# Designing a minibinder for a bacterial cupin domain-containing protein

Target sequence: MQEQFNPENASSGSTNRRSSGLEKVNLADAVESVGSYWSPMIVGELNGQLVKVAKLHGEFLWHHHEQEDELFLVLKGTLLMRLRDREVRIEAGEFFIVPRGVEHLPIAEQEVHLLLFEPASTLNTGNVRNERTLQELRRLE

Starting binder: QEQREFERFLLEQLQNFEQELRQEAAASGSESLEKAAELARKLYDAVKNKASLAEVRRLGEEAYKSFGSSMRWGWLLSQAEKNAERQ

In silico complex, binder last:
């Protein structure tokens, strides 16, 4: 309720236009509303891509995505991205793109806050595809 | 000590996941989400009852054939496999 710099202009086109897309998102606040580890929440969508935030802790599993490049941007903490031939440490304020087809293992030795940017068209978790997929995507309210 | 704490954390995460799936299934009427919740409960029971790695993997294969996977399910299944290997 504290963003009233220009109250007389508060109702100008930005208040109701999702297509104008000019509602900012505070990523720290958005991550605060994420309740479970490894449970991404959608905070934006553009050009068929989703912007998601997540909390990570522990080690995921080796996987790859056949059709998607994935951007991992670290908001807080350090993400260790293990690849088959090397490891990459990604610190807060940095990002790393995993191209499609590249196997990777994300590791968060301590809690990591993460922004993901990836296509909306694929709901799969990597190597396995079948006719049914769990499809539960939370959106920032 | 570490194994017991790991298992307790895993059980909490599985229970939370099952509860979230059941809430979403109730809101939407989705039979697929109801089945997903049942699988989450089965994995919880397997962990609690110290099921073998082979049994845990069988549950994972059932989920993939029926529902595919999500990032959270994939993580939880991986943790359950590690838990079974440690016992």
């Amino acid at each position: 309720m504290q963003e009233q710099f220009n109250p007389e202009n508060a109702s100008s086109g930005s208040t109701n236009r999702r297509s104008s897309g000019l509602e900012k998102v505070n990523l720290a606040d958005a991550v605060e509303s994420v309740g479970s580890y490894w449970s991404p929440m959608i905070v934006g969508e553009l050009n068929g891509q989703l912007v998601k935030v997540a909390k990570l802790h522990g080690e995921f599993l080796w996987h790859h995505h056949e059709q998607e490049d994935e951007l991992f941007l670290v908001l807080k903490g350090t993400l260790l991205m293990r690849l088959r031939d090397r490891e990459v440490r990604i610190e807060a304020g940095e990002f790393f793109i995993v191209p499609r087809g590249v196997e990777h293992l994300p590791i968060a030795e301590q809690e990591v806050h993460l922004l993901l940017f990836e296509p909306a068209s694929t709901l799969n978790t990597g190597n396995v595809r079948n006719e049914r997929t769990l499809q539960e995507l939370r959106r920032l309210e | 000590q570490e194994q017991r704490e790991f298992e307790r954390f895993l059980l909490e995460q599985l229970q939370n996941f099952e509860q979230e799936l059941r809430q979403e299934a109730a809101a939407s009427g989705s039979e697929s989400l109801e089945k997903a919740a049942e699988l989450a409960r089965k994995l919880y029971d397997a962990v609690k009852n110290k099921a073998s790695l082979a049994e845990v993997r069988r549950l994972g294969e059932e989920a993939y054939k029926s529902f595919g996977s999500s990032m959270r399910w994939g993580w939880l299944l991986s943790q359950a496999e590690k838990n079974a290997e440690r016992q």

Every structure here is a model, and every binding outcome is a prediction drawn from those models rather than a measurement.

## 1. L33→D

True or false: the binder replacement L33→D would outperform the starting design, our first incumbent.

Result: False, it is predicted to underperform. L33, in helix 2, has no steady contact with the target, and the aspartate candidate cannot be placed with confidence. No lost contact explains the decline.

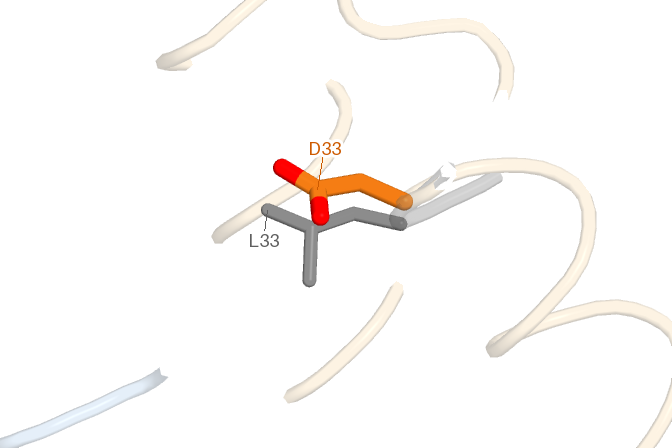
L33→D overlaid on the incumbent's pose, with the old side chain gray and the new one orange; target residues, blue in these close-ups, are too distant to appear. Throughout, dashed lines are the polar contacts of just the one model drawn; only those that persist from model to model count as bonds in the text.

## 2. Y64→E and S69→H

Would Y64→E with S69→H impair recognition of the target?

Result: Yes, predicted recognition suffers. Y64 in helix 3 only grazes target N130, while loop residue S69 brushes target L123 and T133. The candidate has no reliable pose, so neither the new charge nor the bulkier ring can be singled out.

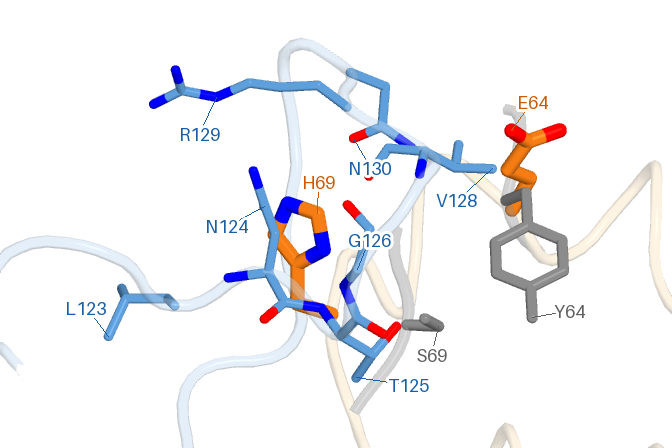
Y64→E and S69→H overlaid on the incumbent's pose, near target L123, T125 and N130.

## 3. F9→R and F67→W

Should F9→R and F67→W be kept for affinity maturation?

Result: No, they seem to undermine modelled binding. F9 in helix 1 rests against target Y37, and F67 in helix 3 against target L134. Charging one hydrophobic contact and enlarging the other may disturb both, though the candidate's placement is too uncertain to tell.

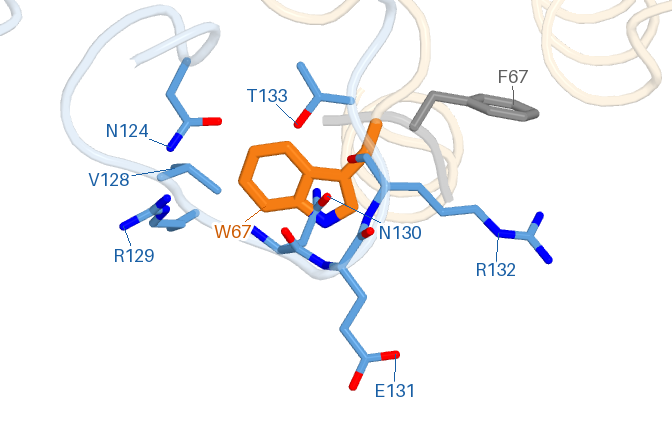
F67→W overlaid on the incumbent's pose, near target N124, R132 and T133.

## 4. S69→L and M71→A

Does S69→L with M71→A improve binding, or is it a liability?

Result: It is a predicted liability, with no dependable pose. S69 is peripheral, but M71 in helix 4 nestles against target W38, P40 and F60. Alanine probably cannot fill that hydrophobic patch, although the leucine may share the blame.

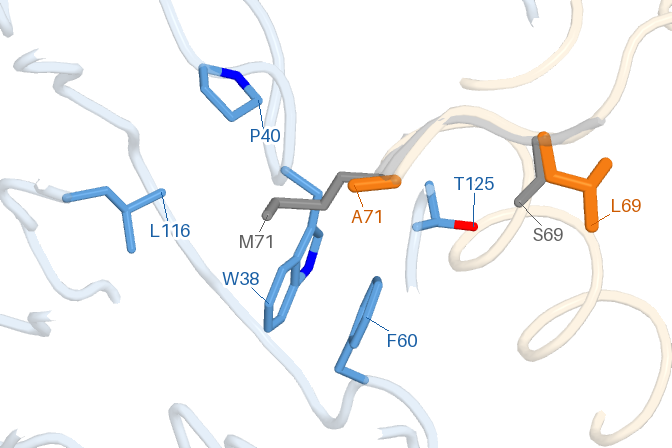
M71→A and S69→L overlaid on the incumbent's pose, with target W38, P40 and F60.

## 5. A36→G and R72→A

Assume A36→G and R72→A are introduced. Is binding predicted to drop?

Result: No, it is predicted to rise, and this candidate becomes the incumbent. Position 36 in helix 2 gives up a faint contact with target L134. Position 72 in helix 4 loses arginine's hydrogen bond and packing with target S36, but keeps its backbone hydrogen bond to target W38 and now sits against target S39.

The binder shifts: Q13 meets target Y37 and E24 forms a salt bridge with target R138, while K82 loses its bridge to target E59. Smaller side chains may permit a better fit, but their effects are not separated.

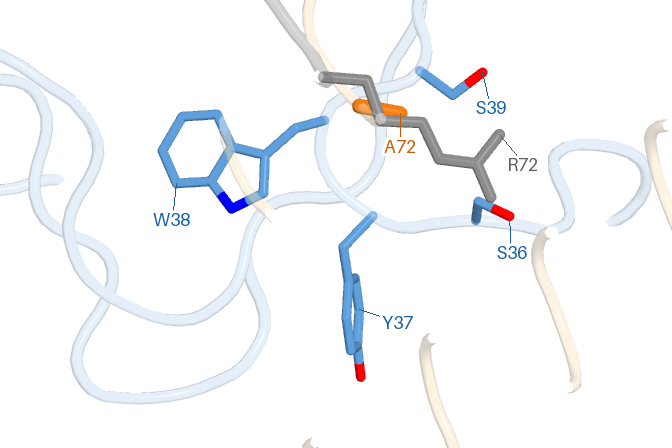
R72→A beside target S36, Y37, W38 and S39.

## 6. F67→L and M71→E

True or false: F67→L with M71→E would outperform the incumbent.

Result: False, it is predicted to do far worse and finds no convincing pose. F67 now only skims target Q135, whereas M71 lies against target W38, P40, F60 and N124. Burying a carboxylate in that largely nonpolar patch is the likelier cost.

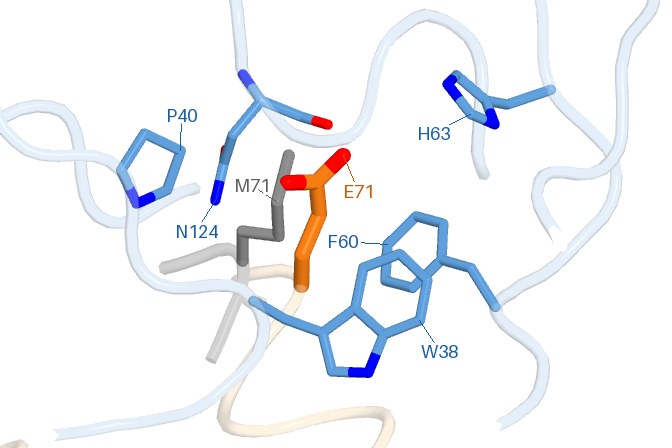
M71→E among target W38, P40, F60 and N124.

## 7. G74→M

Statement: G74→M would impair recognition of the target. True?

Result: Not true; predicted recognition improves greatly, giving a new incumbent. G74 in helix 4 has no lasting target contact, but methionine reaches target F60, L61, T125 and V128. The pose adjusts, and binder S78 also meets target L61. The flexible, nonpolar side chain apparently fills vacant space, and replacing glycine may also steady the helix.

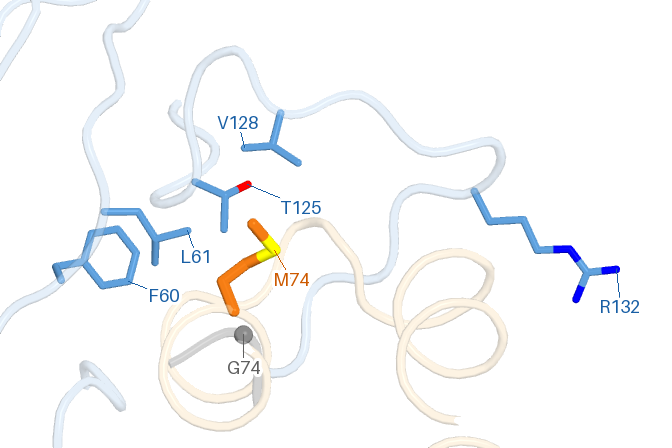
G74→M with target F60, L61, T125 and V128.

## 8. F17→A and S32→A

Should F17→A and S32→A be kept for affinity maturation?

Result: No, they seem to undermine modelled binding severely. F17 in helix 1 leans on target S36, which alanine hardly reaches, and the pose moves. Position 32 in helix 2 makes no steady target contact either way, so losing the ring is the more plausible cause.

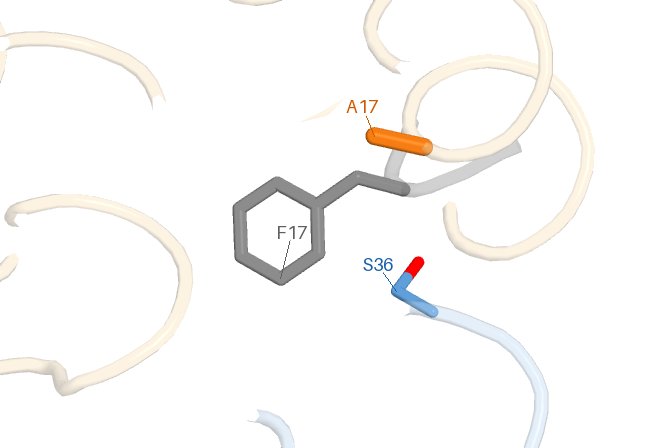
F17→A beside target S36.

## 9. E20→I, S70→F and Q79→N

Do E20→I, S70→F and Q79→N improve binding, or are they a liability?

Result: They are a large predicted liability. In helix 1, isoleucine preserves E20's packing on target G35 and S36 but cannot reproduce its hydrogen bonds to that serine's backbone and side chain. Loop position 70 trades a light touch on target T125 for packing on L134, and position 79 in helix 4 still just grazes target E59.

In the shifted pose, binder N16 gains a hydrogen bond to the backbone of target G35. The gains may be too small to offset losing the glutamate.

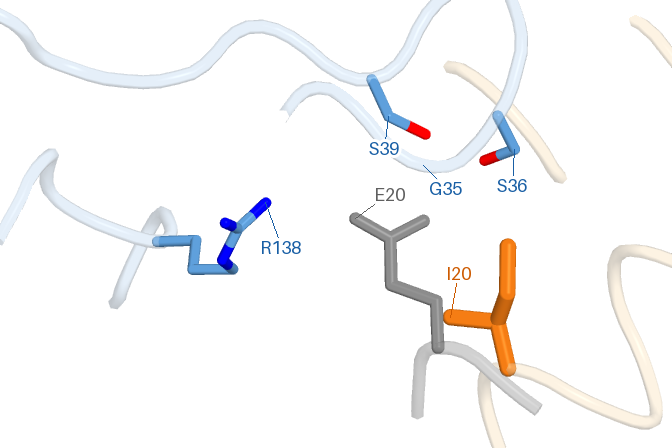
E20→I near target G35, S36, S39 and R138.

## 10. S70→N

Assume S70→N is introduced. Is binding predicted to drop?

Result: No, it is predicted to stay about level, so the incumbent remains. Both small polar residues merely brush target T125. As the binder shifts, K65 gains a backbone hydrogen bond with target R132, while M74 leaves target F60 and S78 leaves target L61. These changes may roughly cancel.

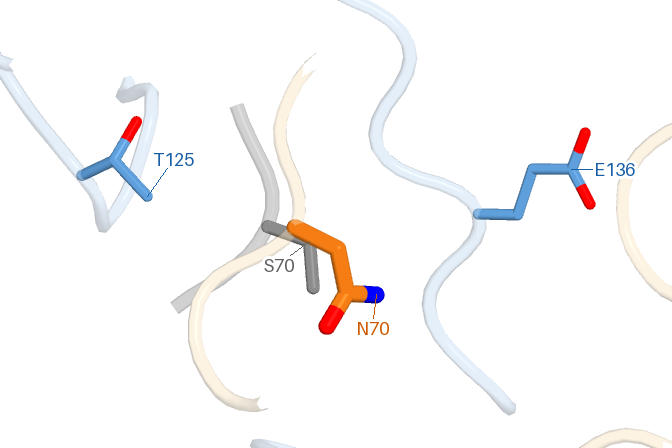
S70→N near target T125 and E136.

## 11. F9→L

True or false: F9→L would outperform the incumbent.

Result: False, it is predicted to underperform. F9 lies against target Y37 and H57, and leucine holds neither, suggesting that these rings need an aromatic partner's reach and flat face. Binder Q13 and N16 gain hydrogen bonds to the target backbone at Y37 and G35, but binder E24 also approaches the like-charged target E141.

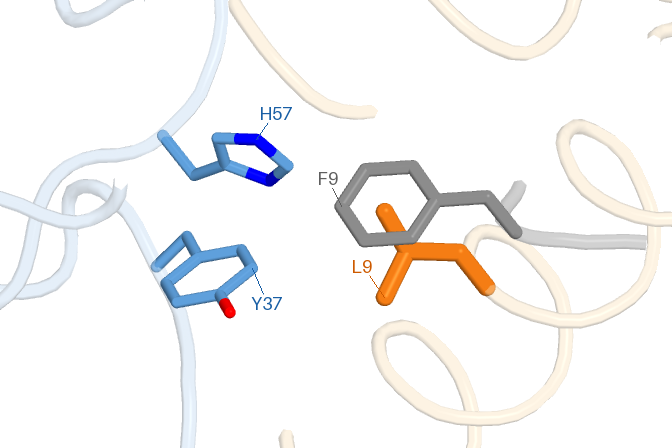
F9→L beside target Y37 and H57.

## 12. E20→Y, S66→E and Q79→D

Would E20→Y, S66→E and Q79→D impair recognition of the target?

Result: Yes, predicted recognition falls sharply, and the pose becomes uncertain. Tyrosine replaces the glutamate that hydrogen-bonds to target S36, and aspartate at 79 might repel target E59. S66 in helix 3 has no steady contact to lose. No single replacement can be blamed.

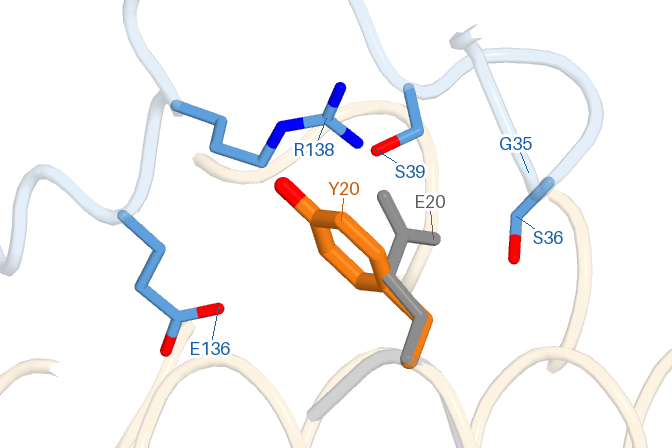
E20→Y overlaid on the incumbent's pose, near target G35, S36 and R138.

## 13. E20→S and K82→Y

Should E20→S and K82→Y be kept for affinity maturation?

Result: No, they seem to weaken modelled binding. Serine is polar but apparently too short, scarcely reaching target G35 and S36 and losing E20's hydrogen bonds. Tyrosine at 82 in helix 4 also gives up lysine's slight contact with target E59.

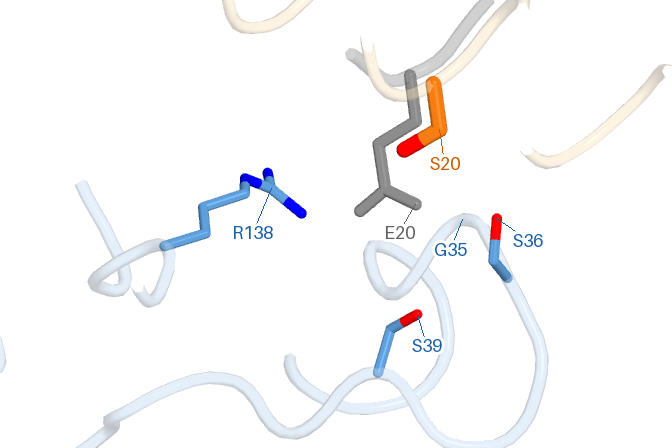
E20→S near target G35, S36 and S39.

## 14. L33→D and Y64→K

Does L33→D with Y64→K improve binding, or is it a liability?

Result: It improves predicted binding and becomes the incumbent. Neither position has a steady target contact before or after, and binder S78 loses its packing on target L61, so the contacts do not explain the gain. L33→D alone hurt the starting design, which suggests that its effect depends on the surrounding sequence.

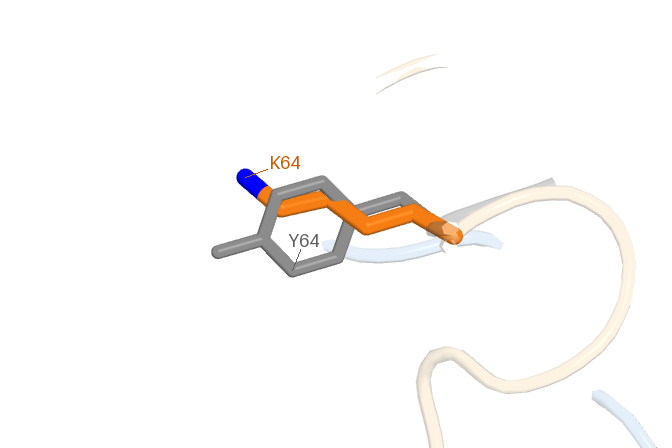
Y64→K, with no target residue close enough to draw.

## 15. E2→A and S69→E

Assume E2→A and S69→E are introduced. Is binding predicted to drop?

Result: No, it is predicted to hold roughly steady, and the incumbent stays. Position 2 in helix 1 remains clear of the target. S69 now packs against target L123 and hydrogen-bonds to T133, whereas glutamate, in a shifted pose, only skims target N124 and T125. The serine's contacts thus appear dispensable.

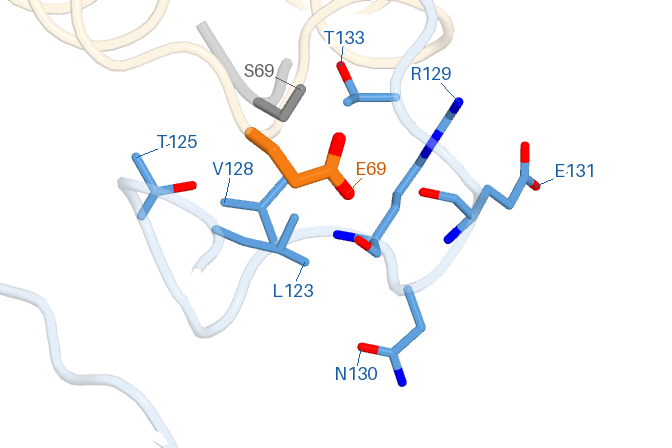
S69→E near target L123, T125 and T133.

## 16. S28→T, S69→E and L77→T

True or false: S28→T, S69→E and L77→T together would outperform the incumbent.

Result: True, they are predicted to outperform it and are kept. Positions 28 in helix 1 and 77 in helix 4 make no steady target contact before or after. E69 again gives up serine's contacts, this time grazing target H65.

As the binder resettles, N16 hydrogen-bonds to target S36, F67 packs against target Q135, and Q79 hydrogen-bonds to the backbone of target E59. Binder G68 and M74 lose their contacts with target T125, and M71 its contact with target N124. The benefit may come from this repositioning, with no replacement individually credited.

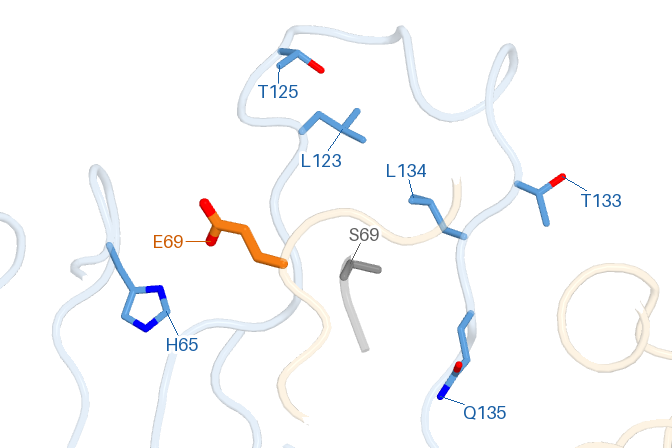
S69→E near target H65, L123 and T133.

## What this target wants

The last incumbent is the best design overall, with a confidently modelled interface and far better predicted binding than the start. It carries S28→T, L33→D, A36→G, Y64→K, S69→E, R72→A, G74→M and L77→T.

Final binder: QEQREFERFLLEQLQNFEQELRQEAAATGSESDEKGAELARKLYDAVKNKASLAEVRRLGEEAKKSFGESMAWMWLTSQAEKNAERQ

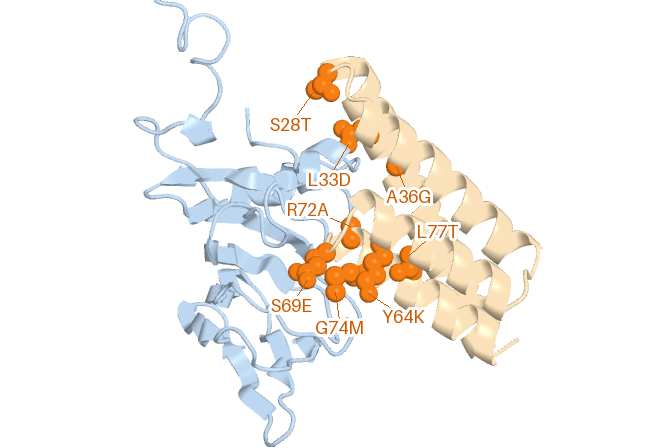
The final complex, with the target pale blue, the binder pale orange and side chains that differ from the start as orange spheres.

The predictions favor large hydrophobic side chains on binder helix 4, with M71, M74 and W75 covering target Y37, W38, P40, F60 and L61. Methionine at 74 is the clearest single gain. Beside them, a small A72 suffices for the backbone hydrogen bond to target W38.

On helix 1, they favor an aromatic F9 against target Y37 and H57, a bulky F17, and a long hydrogen-bond acceptor, E20, at target S36. Binder N16 adds hydrogen bonds to target G35 and S36, and F67 covers target L134 and Q135. Salt bridges join binder E24 to target R138 and binder K82 to target E59.

The models argue against shrinking or charging positions 9 and 71, trimming F17, or replacing E20, although only F9→L shows its cost in isolation. Replacements away from the interface can matter too, and are best judged in the design that will carry them.